# Designing a minibinder against an ACT domain-containing protein

The target was an ACT domain-containing protein from Methanobacteriales, with this sequence: MRLNLVIELRDAPGQLVSVLEPLGSTGVNIVTVIHERDREYGPVVPVQLTVEGDRETLDAAIGRLQEQGVNIIEMDGAPLREKFTTILIGDIAEGDLQETVEAVNSVQGASVLDLSLRMSEGRSAARITVEAEHGSRDEVLRRINEAAMERNLLLVSEV

The starting design was a 65-residue minibinder: SEEEREFAKYVAELRKAEREIRREGRRKGLSREEVLDLMLDAFHKIGAKFMGKPPEPRVVPLDFS

A model of the two together, with the target as the first chain:
């Protein structure tokens, strides 16, 4: 079986080797590596990998990349999705949450998965769990922050 | 200002709760969802203590993992 991946690496010496060596230790066959050296617009470089092995070996390879904190942004041409959580704290009106949910859902590739509420008169807390395609996280956080600022809510977010 | 000092105390309390809950979650082997529920409960209780309007910045960076 073959699996096509796109991963992100830091644009620093030795990063590719540091990823490929542990990956090879899982027993996968690394068929293709495409590393774009001429990208200059950020601290990360996308790398295309084609790996080959049985299902168990491929699952081990994916797990190894995730254990190293390697960001896998595509798998077999489909963008990977990530989950992240924010907490809003303050005087939350019922309509505030609806507008925030709508703002998140308006971002392409993003949707609200879950809301958890602790409601008190004047002082409430809401947890919002979002699922988003890679690359949408920053836009979603910006939209939530804008909604929170407009409503004088404190946003607690994973950085 | 007094508001800034009060907000700083509030944020420090949030960060302390976050660190304690993450430590407890690692010690007890709690799931991510269980840890986040504990944080939501704690942040709700701490939020009840803050009577003022938050100054800028309005984003508190915490580690949810």
């Amino acid at each position: 079986m073959r699996l096509n991946l796109v991963i992100e690496l830091r644009d620093a010496p030795g990063q590719l080797v540091s990823v490929l060596e542990p990956l090879g230790s899982t027993g996968v066959n690394i068929v293709t590596v495409i590393h774009e050296r001429d990208r200059e617009y950020g601290p990360v470089v996308p790398v295309q990998l084609t790996v080959e092995g049985d299902r168990e070996t491929l699952d081990a390879a994916i797990g190894r990349l995730q254990e190293q904190g390697v960001n896998i942004i595509e798998m077999d041409g489909a963008p990977l999705r990530e989950k992240f959580t924010t907490i809003l704290i303050g005087d939350i009106a019922e309509g505030d949450l609806q507008e925030t949910v709508e703002a998140v859902n308006s971002v392409q590739g993003a949707s609200v998965l879950d809301l958890s509420l602790r409601m008190s008169e004047g002082r409430s807390a809401a947890r919002i769990t979002v699922e988003a395609e890679h690359g949408s996280r920053d836009e979603v956080l910006r939209r939530i922050n804008e909604a929170a600022m407009e409503r004088n809510l404190l946003l607690v977010s994973e950085v | 200002s007094e508001e800034e000092r009060e907000f700083a105390k509030y944020v420090a309390e949030l960060r302390k709760a976050e660190r304690e809950i993450r430590r407890e979650g690692r010690r007890k082997g709690l799931s991510r969802e269980e840890v986040l529920d504990l944080m939501l409960d704690a942040f709700h209780k701490i939020g009840a203590k803050f009577m003022g309007k938050p100054p800028e910045p309005r984003v508190v960076p915490l580690d949810f993992s």

The site lay mostly on the target's strands, where a hydrophobic patch (Ile87, Ile89, Leu154, Val156) sat near Arg118 and Arg127. The binder laid its second helix across this surface and touched the patch with its first. A long loop led to a short binder strand, which paired with the target's strand at Leu155 and Ser157. Throughout, residues numbered up to 65 are the binder's, and those from 85 upward are the target's.

All structures and effects here came from computational prediction, not measurement. Each variant was made from, and compared with, the best design so far, called the reference.

## The second helix and the long loop

The first variant changed phenylalanine 7 to tryptophan, leucine 40 to proline and phenylalanine 64 to tyrosine. It ranked worse and could not be placed reliably on the target. Phe7 had touched Leu154 from the first helix, Leu40 had nestled between Arg118 and Arg127, and Phe64, in the tail, had covered Thr85, Ile87 and Val156. Proline disrupts helices, making it a plausible but unproven culprit.

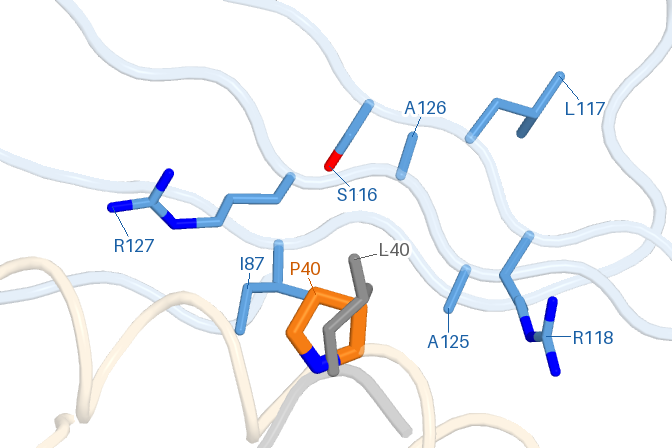
Leucine 40 to proline near target Arg118, Ala125 and Arg127, with the old side chain gray, the new one orange and target residues blue. Throughout, dashed lines are the polar contacts of just the one model drawn; only those that persist from model to model count as bonds in the text.

Glycine 52 to aspartate was expected to hurt, and it left the binder's position uncertain. This loop glycine had no stable contact with the target, so the contacts offered no explanation. Perhaps the loop needed a backbone shape that glycine adopts more easily.

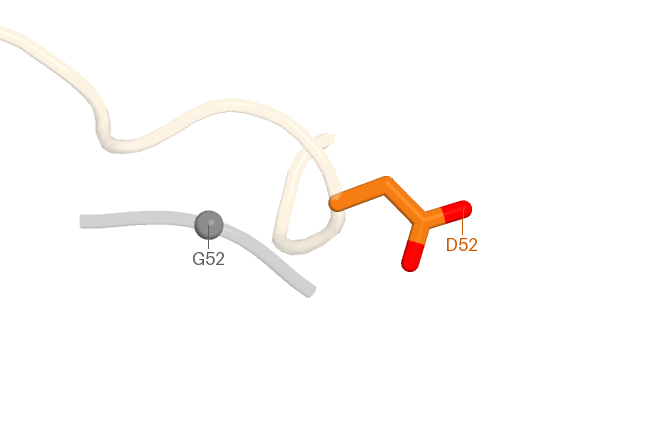
Glycine 52 to aspartate, with no target residue close enough to be drawn.

Alanine 48 to arginine, together with leucine 62 to methionine, gave a better predicted binder. In the loop, Arg48 leaned against Arg123, which alanine had only grazed. In the strand, Met62 kept the hydrophobic contact with Val156 and extended the backbone pairing from Ser157 to Val159, although Leu14 left Ile89. Either mutation could have been responsible, and both entered the reference.

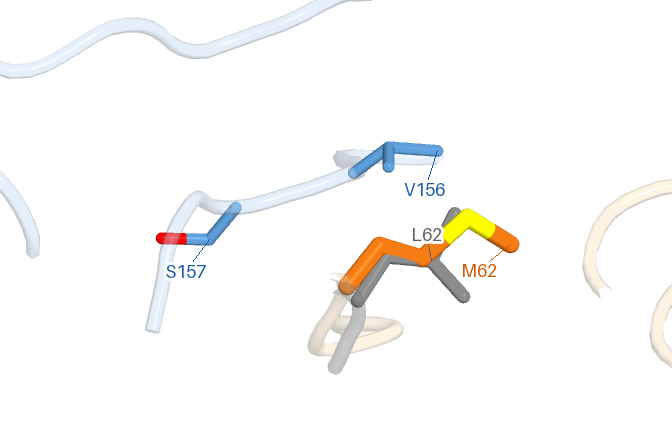
Leucine 62 to methionine beside target Val156 and Ser157.

## The strand and its approach

Proline 61 to lysine ranked about the same, so proline stayed. Both residues only brushed Ser157 and Val159. Neighboring side chains in a strand point opposite ways, so position 61 probably faced away from the patch that Met62 touched, leaving room for a charge.

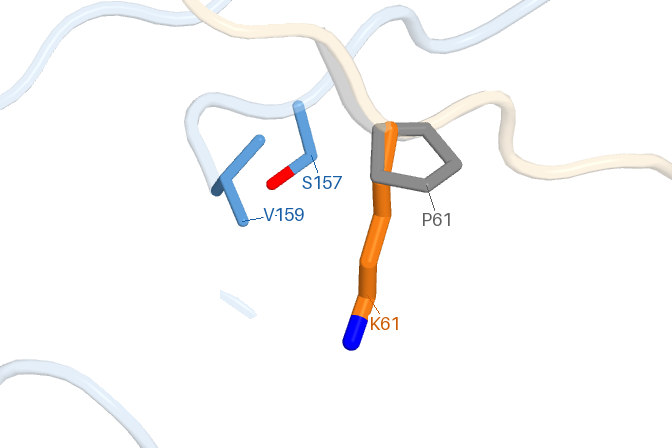
Proline 61 to lysine beside target Ser157 and Val159.

Changing proline 57 to glycine was expected to help, and the variant became the reference. This loop position went from no lasting contact to a faint one with Met149. Further along, Val60 settled against Val156 and Phe64 against Ser157, while Arg58 lost its backbone bond to Leu155. A more flexible approach may have let the strand seat itself better.

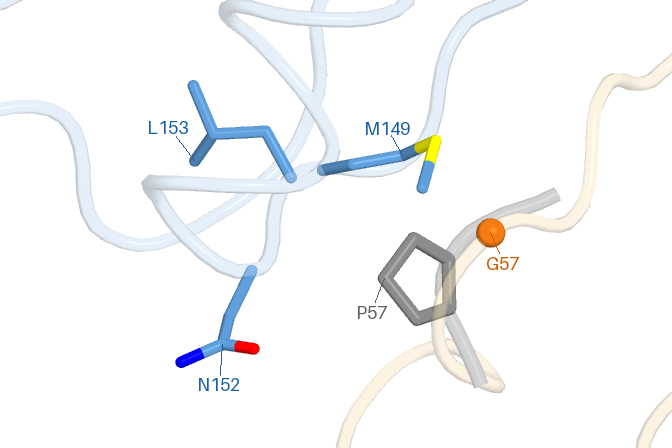
Proline 57 to glycine near target Met149, Asn152 and Leu153.

With proline 61 changed to isoleucine, the design ranked worse. Isoleucine touched Val159 as proline did in this reference, but the new Val60 and Phe64 contacts disappeared, as did the one between Leu40 and Ile87. Although isoleucine generally suits strands, here it seemed to unsettle its neighbors.

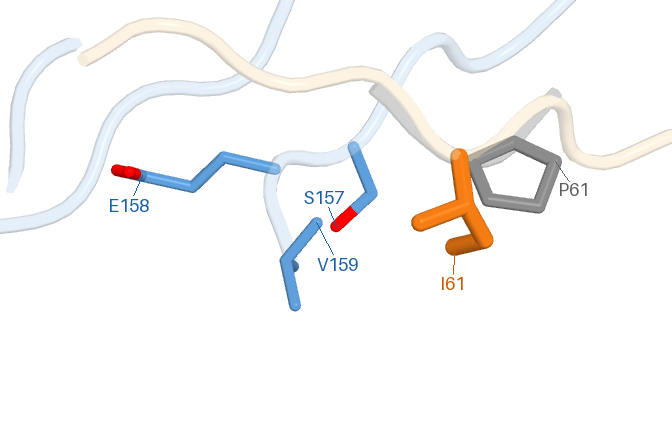
Proline 61 to isoleucine beside target Ser157, Glu158 and Val159.

## The two helices

Histidine 44 to tyrosine, glutamate 56 to proline and proline 61 to lysine together made a poorer predicted binder. At the end of the second helix, the larger Tyr44 reached Met119 and kept the hydrogen bond to Ser120, but lost histidine's bond to the Arg123 backbone. Pro56 stayed peripheral in the loop, and Lys61 traded Val159 for Ser157. The cost could not be assigned to one mutation.

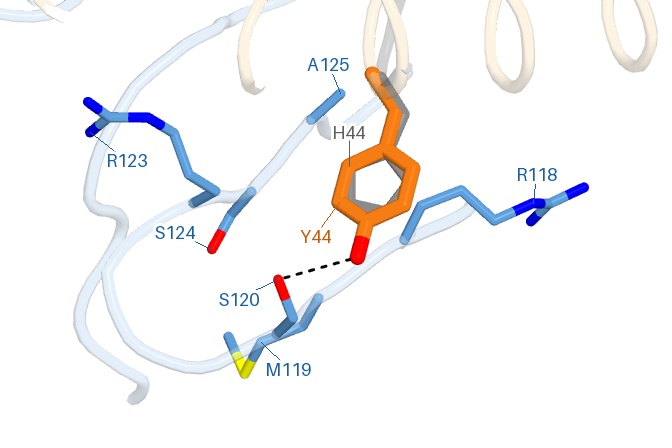
Histidine 44 to tyrosine among target Arg118, Met119, Ser120 and Arg123.

The pairing of phenylalanine 7 to alanine with serine 65 to valine ranked worse. Alanine was too short to reach Leu154, and the terminal valine lost serine's faint touch on Glu158. Removing the aromatic cover from Leu154 seemed the likelier cause, though it was not tested alone.

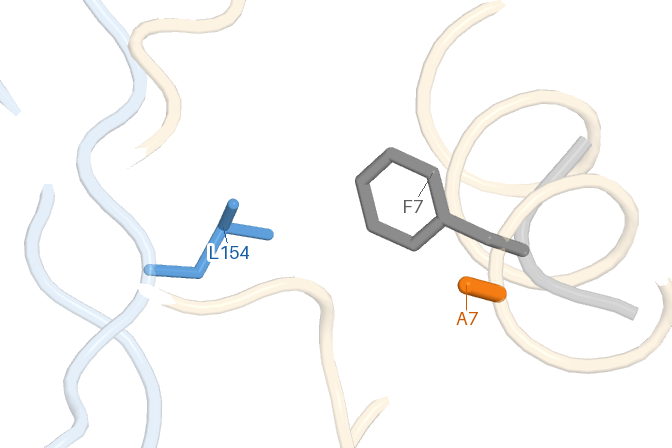
Phenylalanine 7 to alanine near target Leu154.

Next came leucine 36 to glutamate, phenylalanine 43 to leucine and valine 59 to threonine, which together ranked better. In the second helix, Glu36 retained leucine's contacts with Arg127 while adding a salt bridge to it and a hydrogen bond to Thr85, a natural match for an acid. Leu43 touched Val156 as well as Ile87 and Ile89. Just before the strand, the polar Thr59 added Asn145 to valine's contact with Leu155. Arg48 also switched from Arg123 to hydrogen bonding with Asn152. All three mutations were carried forward, their individual shares unresolved.

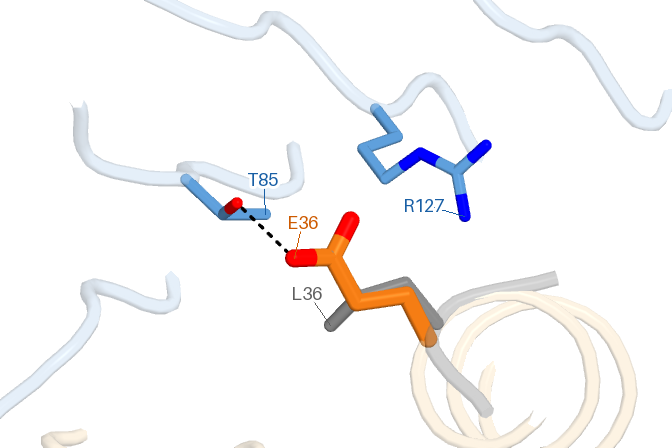
Leucine 36 to glutamate beside target Thr85 and Arg127.

A variant combining tyrosine 10 to isoleucine, leucine 40 to phenylalanine and proline 61 to leucine was a poorer predicted binder. In the first helix, Ile10 lost tyrosine's contact with Leu154. Phe40 kept all of leucine's partners and added Leu117, while Leu61 moved from Val159 to Ser157. Glu36 and His44 each lost a backbone hydrogen bond, so the bulkier ring may have nudged the second helix.

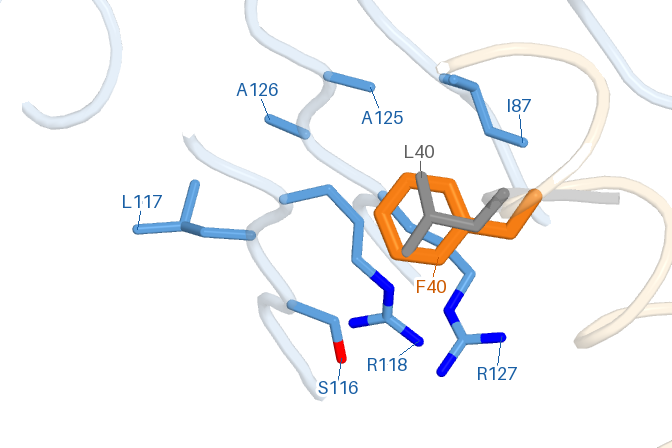
Leucine 40 to phenylalanine among target Ile87, Leu117, Arg118 and Arg127.

On its own, tyrosine 10 to arginine was expected to hurt. Arginine made no lasting contact where the ring had rested on Leu154, and Arg48 let go of both Leu154 and Asn152. Since isoleucine had also missed Leu154, a broad aromatic side chain appeared best suited to reaching it.

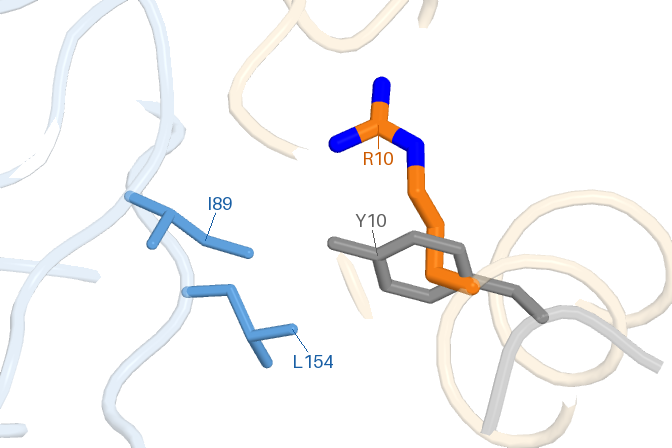
Tyrosine 10 to arginine near target Ile89 and Leu154.

Mutating phenylalanine 7 to tyrosine, histidine 44 to lysine and threonine 59 to histidine produced a design that ranked far worse. Tyr7 still met Leu154, and His59 exchanged Asn145 for a hydrogen bond to Ser157. Lys44 kept the bond to Ser120 but lost those to Arg123. It also put a positive charge beside Arg118, which may have contributed to the drop.

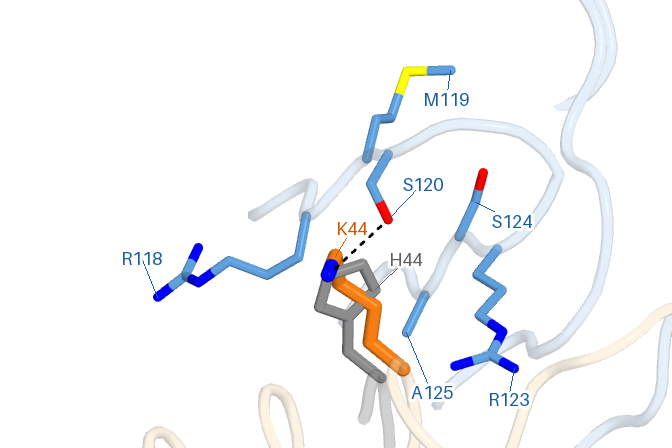
Histidine 44 to lysine among target Arg118, Ser120 and Arg123.

## The face of the second helix

Glutamate 36 to alanine, leucine 43 to phenylalanine and aspartate 63 to leucine made a much poorer predicted binder. Ala36 could form neither the salt bridge to Arg127 nor the hydrogen bond to Thr85. Phe43, and Leu63 in the tail, kept their predecessors' partners. The binder shifted on the target and Phe7 left Leu154, perhaps because a polar anchor had gone.

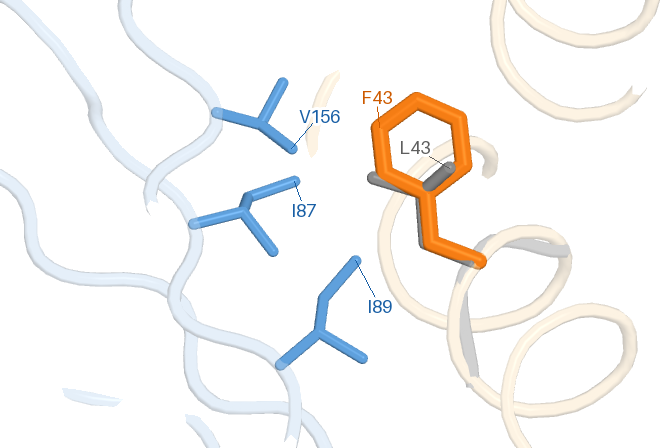
Leucine 43 to phenylalanine against target Ile87, Ile89 and Val156.

Reverting only glutamate 36 to leucine ranked far worse. Leucine still lay against Thr85 and Arg127 and kept the backbone hydrogen bond, but the salt bridge and the bond to Thr85 were gone. This variant isolated the value of Glu36, and suggested that the spot called for charge and hydrogen bonding as well as bulk.

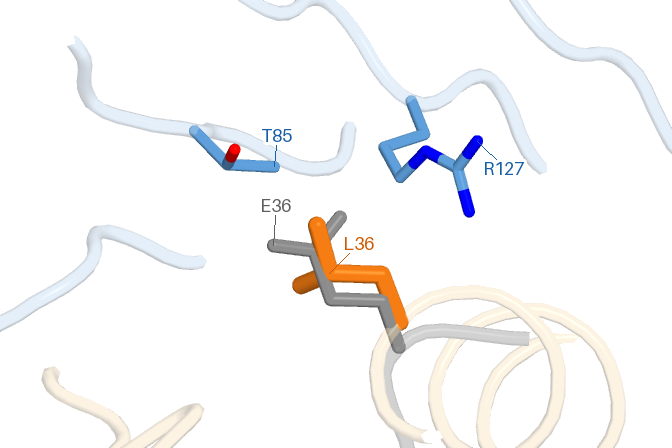
Glutamate 36 to leucine beside target Thr85 and Arg127.

Leucine 43 to phenylalanine, this time with methionine 51 to arginine, was expected to hurt. Phe43 held Ile87 and Ile89 but missed Val156, while the loop's Arg51 grazed Arg123 where methionine had grazed Asn152. Leucine may have fitted the patch better, but phenylalanine had reached Val156 in other models and this mutation was never tried alone.

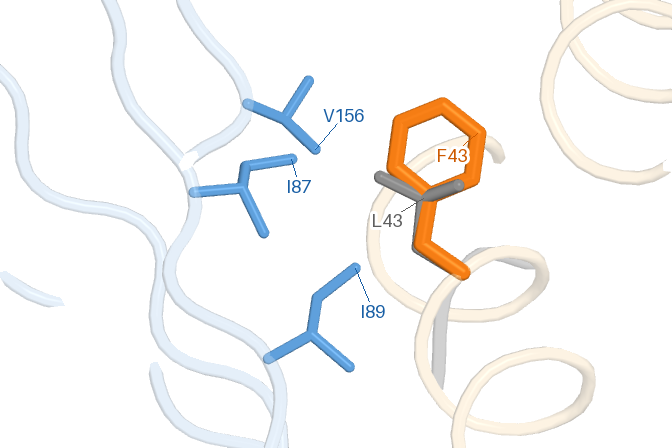
Leucine 43 to phenylalanine beside target Ile87, Ile89 and Val156.

The single mutation of aspartate 37 to threonine ranked worse. Aspartate had formed a salt bridge from the second helix to Arg127, whereas neutral threonine only skimmed Arg118 and Arg127. Glu36 evidently could not compensate, suggesting that Arg127 favored having both acids nearby.

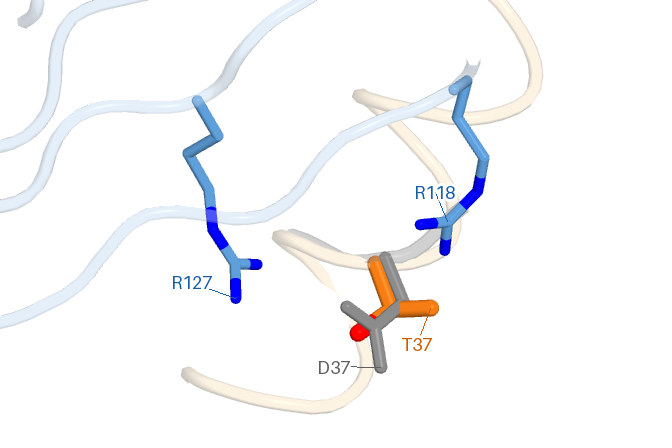
Aspartate 37 to threonine near target Arg118 and Arg127.

## Along the connecting loop

Arginine 58 to tyrosine left the ranking essentially unchanged, and the reference kept arginine. The old side chain had brushed Leu154, and the new one lightly touched Asn145 and Leu155 too. Arg48 lost its bonds to Asn152 at no evident net cost, a warning against treating those bonds as essential.

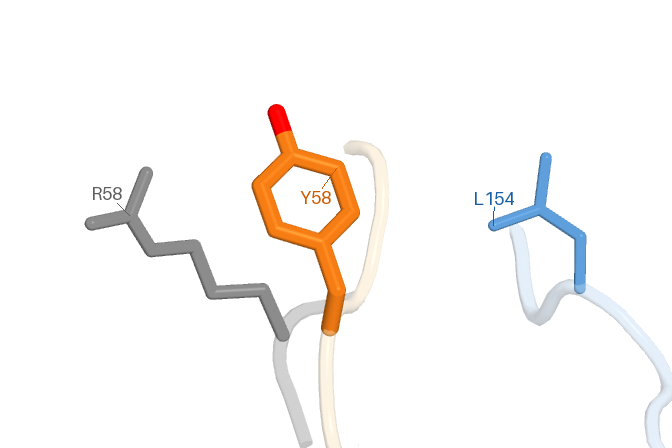
Arginine 58 to tyrosine near target Leu154.

Glycine 57 to valine plus proline 61 to glycine ranked far worse, with no dependable placement on the target. In the reference, the Gly57 backbone had hydrogen bonded to Asn145 and Pro61 had rested on Val159. Restricting the loop with a branched residue while loosening the strand with glycine could have disturbed the pairing with the target.

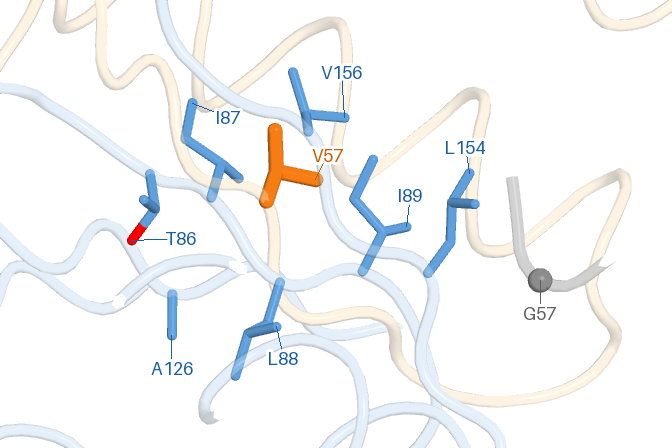
Glycine 57 to valine, with the variant laid onto the earlier design's pose, near target Ile87, Ile89, Leu154 and Val156.

A much poorer predicted binder resulted from lysine 45 to asparagine, arginine 48 to lysine and proline 54 to aspartate. Lys48 merely grazed Ser120 and Arg123, whereas arginine, with its broader hydrogen-bonding tip, had engaged Asn152 and Leu154. Asn45, at the helix end, lost a faint contact with Arg123, and the loop's Asp54 lost one with Leu154. The binder shifted, releasing Gly57 from Asn145 and Pro61 from Val159, so the damage spread beyond the mutated positions.

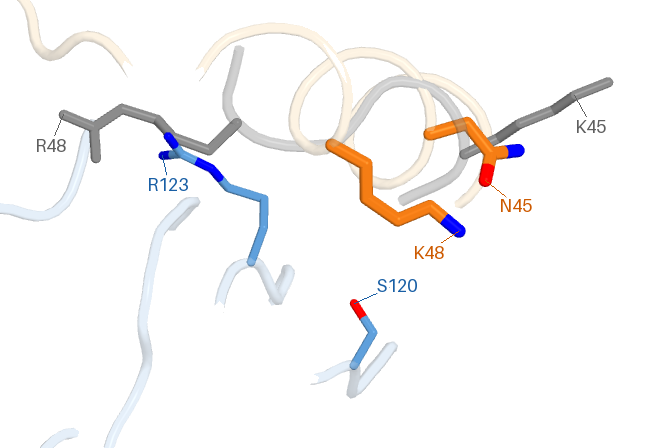
Arginine 48 to lysine and lysine 45 to asparagine near target Ser120 and Arg123, with the old binder laid onto the new pose.

## The whole interface

The best design overall had this sequence: SEEEREFAKYVAELRKAEREIRREGRRKGLSREEVEDLMLDALHKIGRKFMGKPPEGRTVPMDFS

It differed from the start by leucine 36 to glutamate, phenylalanine 43 to leucine, alanine 48 to arginine, proline 57 to glycine, valine 59 to threonine and leucine 62 to methionine. It ranked far better than the starting design, and its interface was predicted with confidence.

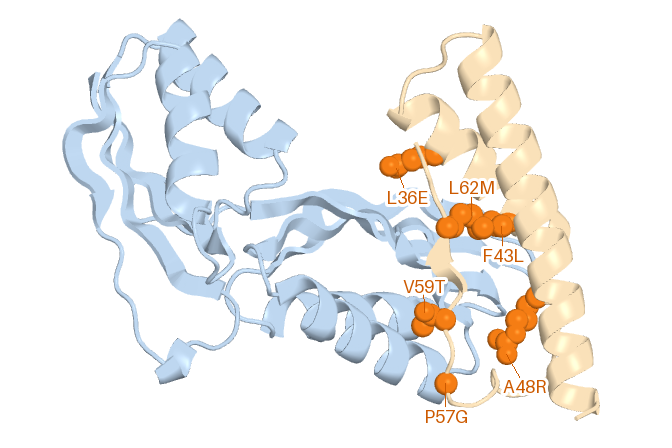
The final complex, with the target pale blue, the binder pale orange and the side chains that differ from the start as orange spheres.

The predictions favored acids facing the target's arginines. Glu36 and Asp37, both paired with Arg127, had the clearest support, and Asp41 bridged to Arg118. Beside them, the preferred designs placed Leu40 and Leu43 over the hydrophobic patch, with His44 hydrogen bonding to Ser120 and Arg123. Aromatic rings at positions 7 and 10 covered Leu154, though only Tyr10 was tested alone.

At the edge of the target's sheet, the models favored backbone pairing through Val60 and Met62, approached through a flexible Gly57 and followed by Phe64 against Ile87. Arg48 and Thr59 belonged to the best design, but their separate contributions remained unknown. Position 58 tolerated tyrosine, and position 61 tolerated lysine in an earlier reference, but nothing tried at either was an improvement.

The predictions argued against neutralizing positions 36 or 37, replacing the glycines at 52 or 57, putting isoleucine at 61, or stripping the rings from Leu154. Proline at 40 and lysine at 44 were also suspect, although each appeared only alongside other mutations.